Biochemist: The target is a bacterial RusA family crossover junction endodeoxyribonuclease.

Its sequence is: MVFEFLIPERPVSLQTKNRANLQDWKRFVACEAAKTWGNDAPIDSRDLQLTLVYLCGNDPVDIDNIIKPIQDALVGLVYADDILVTDVESRRRPLTGTYDVALCPELVLQGLASGDECVYVRVSAQPQLEDKL

The starting minibinder is: NIPPDAKDLRPSLQPFAIEVGGRPAMHYRLTFYYKDDKGVPHVQVEDTIVDLASPKGAREIIQRLLEAKRLLQ

A model of the two together, with the target as the first chain:
């Protein structure tokens, strides 16, 4: 199973001093996810991998600081509890990088074509540990 | 145009941040590496400039990228 969506905005850092903005960000992330997830029940019976690809400009948010706000925003929508997320991958790449079109997911190509900072998000089954080492 | 009998087709995207008349824009370079039916290597470059204030340009480059992806399958 694979669920993916694009957040068409610069991510808000976990370290922000503006806590209202952080809560607004989480609501925005959930709203974007819901456009694809729809009315399906949250996943409650399997372990999951969360994958983030942050397409960034010249002054990016630290890659570790984008994880928790996005992961939390999906609780109660995509998955029932964040304990189910056992694997997290977070990658930062410049909007002005060089990309193999064949290997990129379509949503990543859409993000690159936008010219604006965005985050590609994927939720998938927990991988076998040995495949990730 | 990429020949329909092209072999080993590899599309590569390289965006550049630029300014056009003081306004932000993106220059999208789409490079196709391929071989003809005699095994001779070729490079074909498509350059597209998109004004970031215009959503029409973004839709056009998205469609071209999806077309390039379909040529591989």

Structural biologist: The structures and outcomes here are all computed predictions, not measurements, and real binding may differ.

Biochemist: The first round makes L13->K, in the binder's first strand. Is binding better, or not?

Structural biologist: It's predicted to be far worse. L13 makes a backbone-to-backbone hydrogen bond with target Y99 and rests its side chain against target L112. With lysine, the binder has no reliable placement, probably because a charge suits that greasy spot poorly. The start remains the working design.

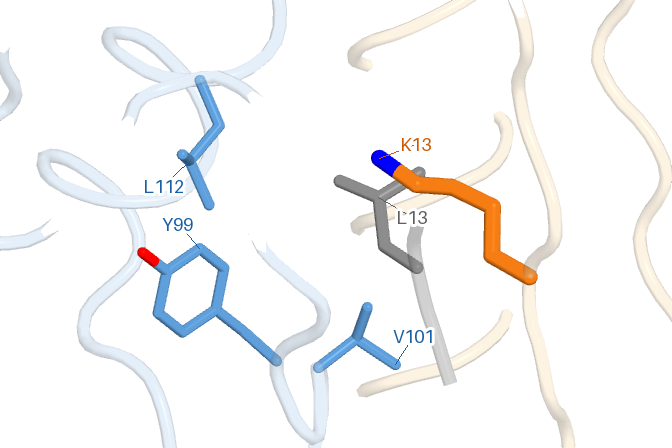
Binder edit L13->K, with the old side chain gray, the new one orange, and target Y99, V101 and L112 blue. Each close-up shows one of several predicted models, with close polar atoms joined by dashes; the text counts only contacts that most of the models share.

Biochemist: How would L30->E, in the binder's second strand, change the interaction?

Structural biologist: It's expected to weaken it greatly. L30 only grazes target V101, yet glutamate leaves the bound arrangement uncertain. A carboxylate may be costly beside that nonpolar valine, or may disturb the binder's own packing. Leucine stays.

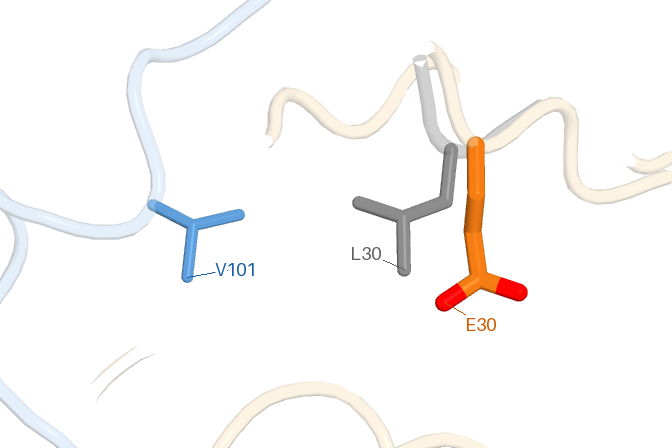
Binder edit L30->E, shown with target V101.

Biochemist: Where does L30->M land relative to the working design?

Structural biologist: Below it in the predictions, though less far than glutamate. Methionine keeps no consistent contact with the target, while binder L65 gains one with target V101. Both substitutions are dropped, and together they suggest that this position prefers a nonpolar side chain, particularly one of leucine's shape.

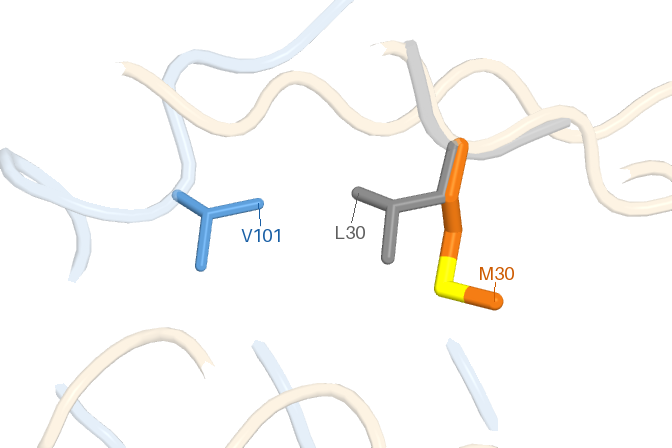
Binder edit L30->M, shown with target V101.

Biochemist: Is A68->K, in the binder's helix, an upgrade for binding?

Structural biologist: No, it's a large predicted downgrade. Alanine just brushes target V101, and with lysine no convincing complex emerges. A long, charged side chain may be hard to accommodate so near the valine, so alanine remains.

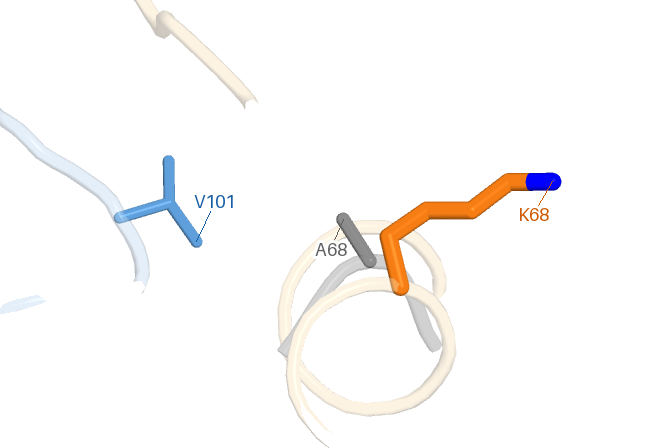
Binder edit A68->K, with the variant laid onto the earlier design's pose beside target V101.

Biochemist: Back on the first strand, does L13->A strengthen the binder's hold?

Structural biologist: No, modelled binding gets much weaker. The binder again lacks a dependable position on the target. Alanine could in principle keep the backbone bond to target Y99, so I suspect the trouble is losing leucine's reach toward target L112. The edit is set aside.

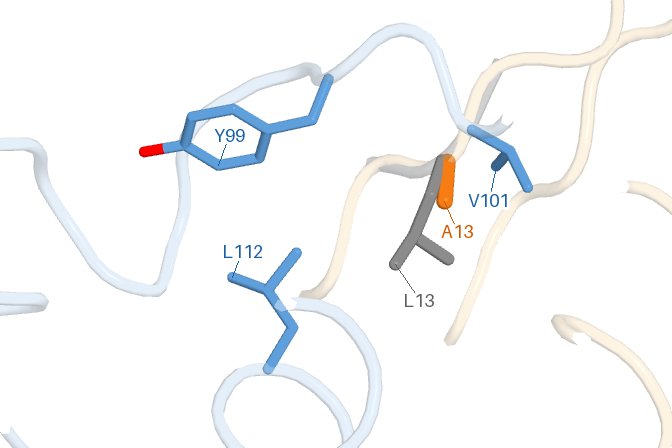
Binder edit L13->A, with target Y99, V101 and L112.

Biochemist: Is L66->V, in the binder's helix, a neutral change?

Structural biologist: No, it's predicted to be very detrimental in this design. L66 lies against target E106, whose side chain offers a nonpolar stem below its charged tip. Valine is shorter and less favorable in helices, and either might matter, but the variant's placement is too uncertain to tell. L66 is kept.

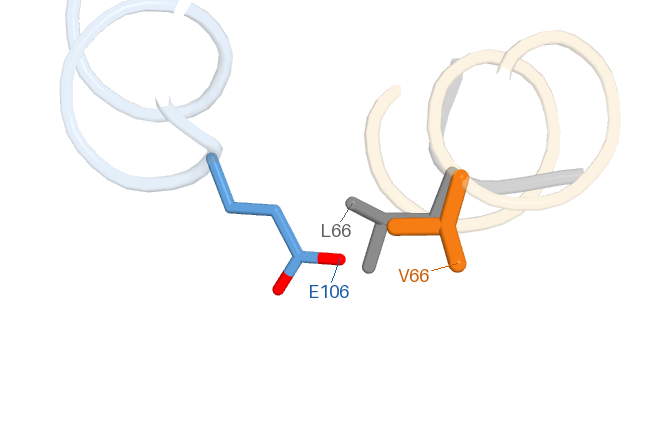
Binder edit L66->V, shown with target E106.

Biochemist: Is binding better after Y28->H, in the binder's second strand?

Structural biologist: No, the prediction is far worse. Y28 hydrogen-bonds to the backbone of target L112 and A113, near the end of a helix, and also leans on A113. The histidine variant finds no clear docking position. Its shorter side chain plausibly can't reach where tyrosine's hydroxyl does, and tyrosine stays.

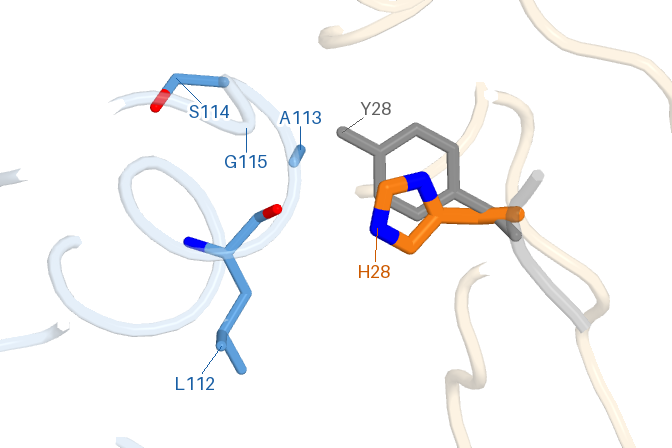
Binder edit Y28->H, with target L112, A113, S114 and G115.

Biochemist: How would L13->I in the binder change the interaction?

Structural biologist: It would weaken it, by the prediction, though less than lysine or alanine. Isoleucine keeps the backbone bond with target Y99, but sits against target Y99 and V101 instead of L112. Binder P15 gains contact with target L95, and binder K69 touches target V101 and bonds to its backbone. Those gains apparently don't compensate, which suggests that leucine's fit against L112 matters. The working design is unchanged.

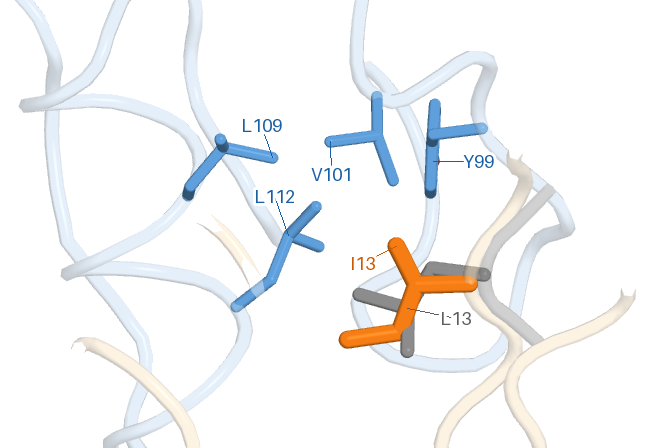
Binder edit L13->I, with target Y99, V101, L109 and L112.

Biochemist: Where does A58->K, in the binder's helix, land against the working design?

Structural biologist: Far above it in predicted binding. Alanine scarcely reaches target A113. Lysine lies along target S114, hydrogen-bonds to its backbone and forms a salt bridge with target D116. Binder K69 also picks up contact with target L109. A long, positive side chain seems well suited to this polar, acidic edge of the site. The working design now carries K58.

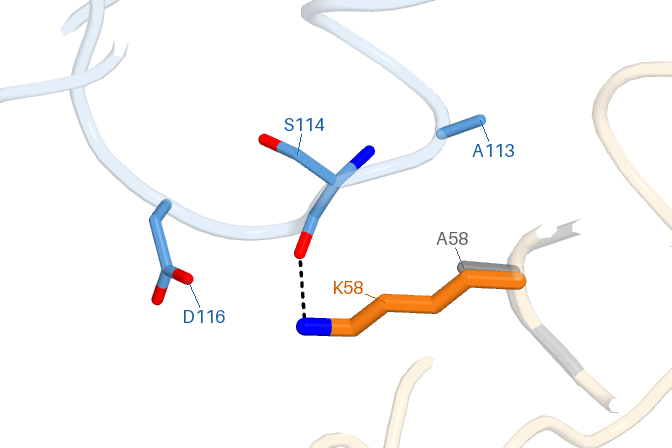
Binder edit A58->K, with target A113, S114 and D116.

Biochemist: Is A68->S in the binder's helix an upgrade on that?

Structural biologist: No, it's a sideways move in the predictions. Serine skims target V101 just as alanine does. A small hydroxyl appears tolerable here but adds no evident interaction, so A68 remains.

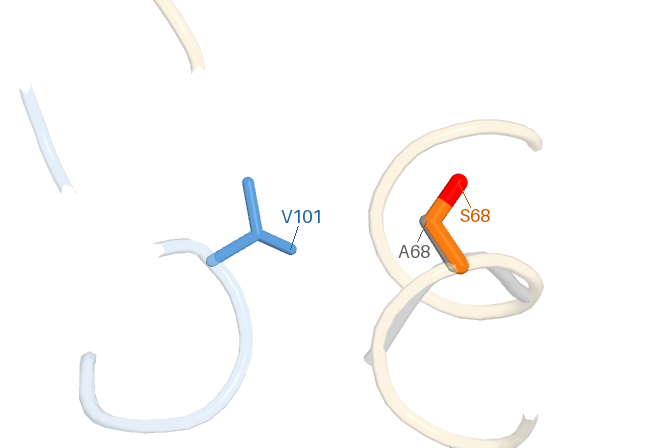
Binder edit A68->S, shown with target V101.

Biochemist: Does P11->V, in the first strand, strengthen the binder's grip?

Structural biologist: No, computed binding stays roughly where it was. Both residues sit against target V101 and share a backbone hydrogen bond with it, and in the variant binder L72 also meets V101. Either compact nonpolar residue seems able to do the job. Proline is retained.

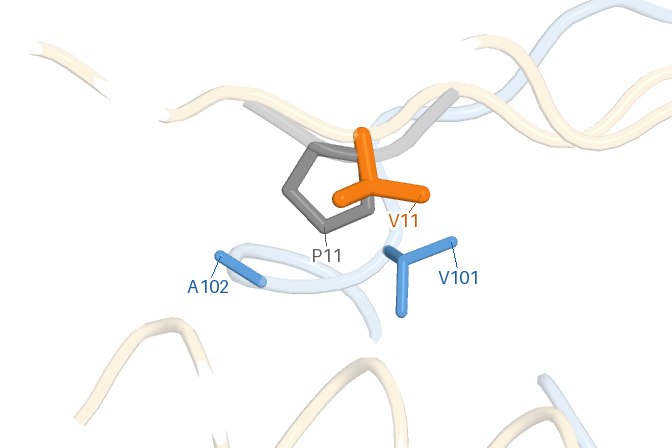
Binder edit P11->V, with target V101 and A102.

Biochemist: Is S12->I, next along that binder strand, neutral for binding?

Structural biologist: No, it's predicted to be beneficial. Serine makes only glancing contact with target T98, Y99 and V101. Isoleucine settles against target D100, and binder Q14 gains contact with target T98. Isoleucine offers more surface and favors strand geometry, so it may steady the strand along this target loop. I12 joins K58 in the working design.

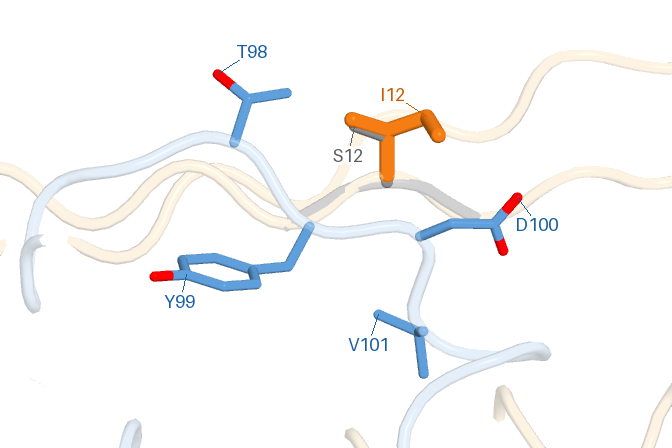
Binder edit S12->I, with target T98, Y99, D100 and V101.

Biochemist: Is binding better after L72->A, near the end of the binder's helix?

Structural biologist: Better, yes, as modelled. Leucine rests on target A102, whereas alanine hardly reaches it. No new contact appears, so the contacts don't explain the gain. A72 is carried forward.

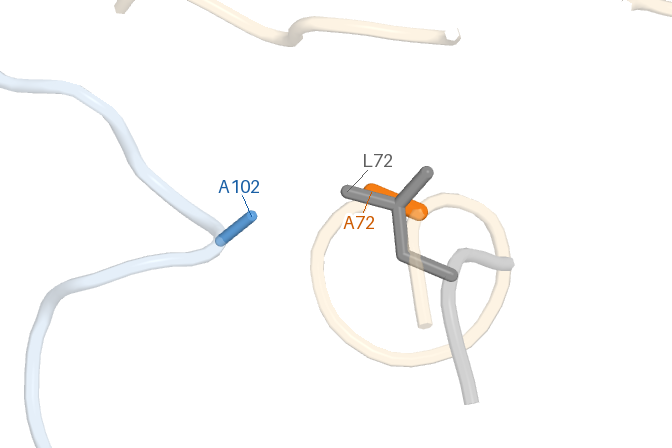
Binder edit L72->A, shown with target A102.

Biochemist: How would L66->V change the interaction in the present working design?

Structural biologist: It likely wouldn't change it, going by the prediction. Valine lies against target E106, as leucine does. The same edit fares very badly in the starting design, so perhaps the interface now has enough support elsewhere to tolerate it. Which of the three retained edits allows that isn't isolated. L66 stays.

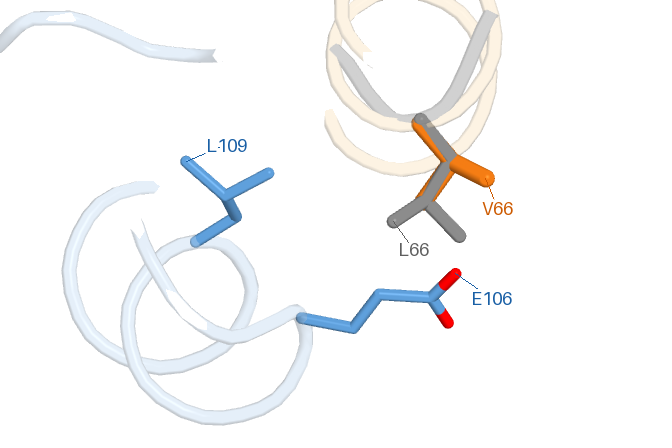
Binder edit L66->V, with target E106 and L109.

Biochemist: Where does K69->R, in the binder's helix, land?

Structural biologist: On par with the working design in predicted binding. Lysine hydrogen-bonds to the backbone of target A102 and C104 and runs alongside target E106 and L109. Arginine loses the A102 bond, keeps the rest, and adds contact with target V101 and a salt bridge to E106. The trade appears to even out, and lysine remains.

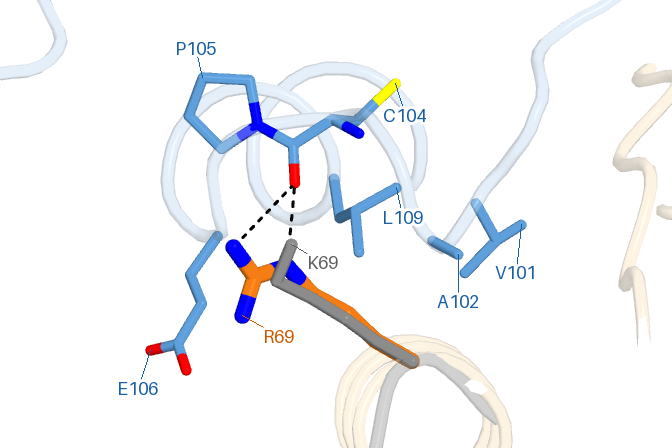
Binder edit K69->R, with target V101, A102, C104, E106 and L109.

Biochemist: Is A68->V in the binder an upgrade?

Structural biologist: No, binding is expected to be about the same. Valine makes fuller contact with target V101 than alanine does, with no clear benefit, so A68 stays. Modest, uncharged side chains seem acceptable here, although the lysine result comes from the starting design and isn't strictly comparable.

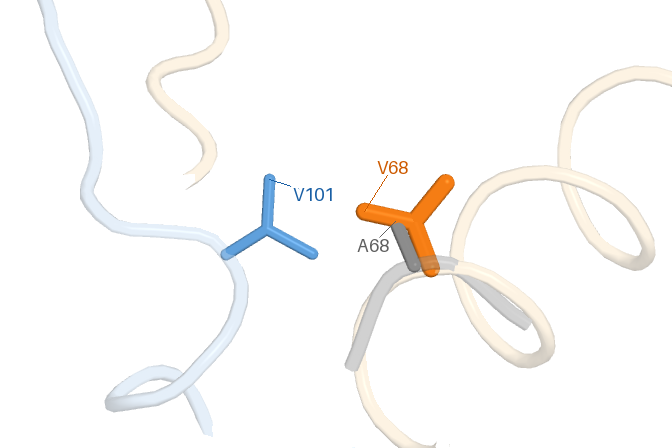
Binder edit A68->V, shown with target V101.

Biochemist: Which design is best overall?

Structural biologist: The one combining S12->I, A58->K and L72->A. It's predicted to bind far better than the start, and its interface is modelled with confidence.

Its sequence is: NIPPDAKDLRPILQPFAIEVGGRPAMHYRLTFYYKDDKGVPHVQVEDTIVDLASPKGKREIIQRLLEAKRLAQ

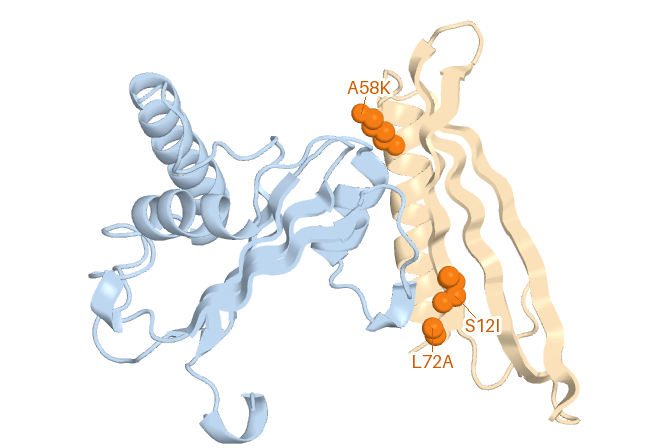
The whole final complex, with the target pale blue, the binder pale orange, and the changed binder side chains I12, K58 and A72 as orange spheres.

Biochemist: So what does this target want from a binder?

Structural biologist: The predictions favor a strand paired with the target loop from T96 to V101, through backbone bonds from binder positions 11 and 13. Position 11 takes proline or valine, while 13 does best with leucine reaching target L112. Isoleucine is preferred to serine at 12, beside target D100, which also forms a salt bridge with binder R10 in the final complex. On the binder's second strand, the preferences are leucine at 30 and a tyrosine at 28 that bonds to the target backbone.

Along the binder's helix, they favor nonpolar I61, I62, L65 and L66 covering the target helix from E106 to A113. Long, positive side chains flank that patch and donate hydrogen bonds to the target backbone: lysine at 58, and lysine or arginine at 69. K58 keeps its bond to target S114 in the final complex, but its salt bridge to target D116 isn't seen there, so that pairing is less certain.

Judging from the starting design, the predictions disfavor charge beside target V101 and L112, as with lysine at binder 13 or 68 or glutamate at 30. They also disfavor shortening binder L13 or Y28, while valine at 66 depends on the rest of the design. Nor do they always reward more contact: valine at binder 68 brings no clear gain, and alanine does better than leucine at 72.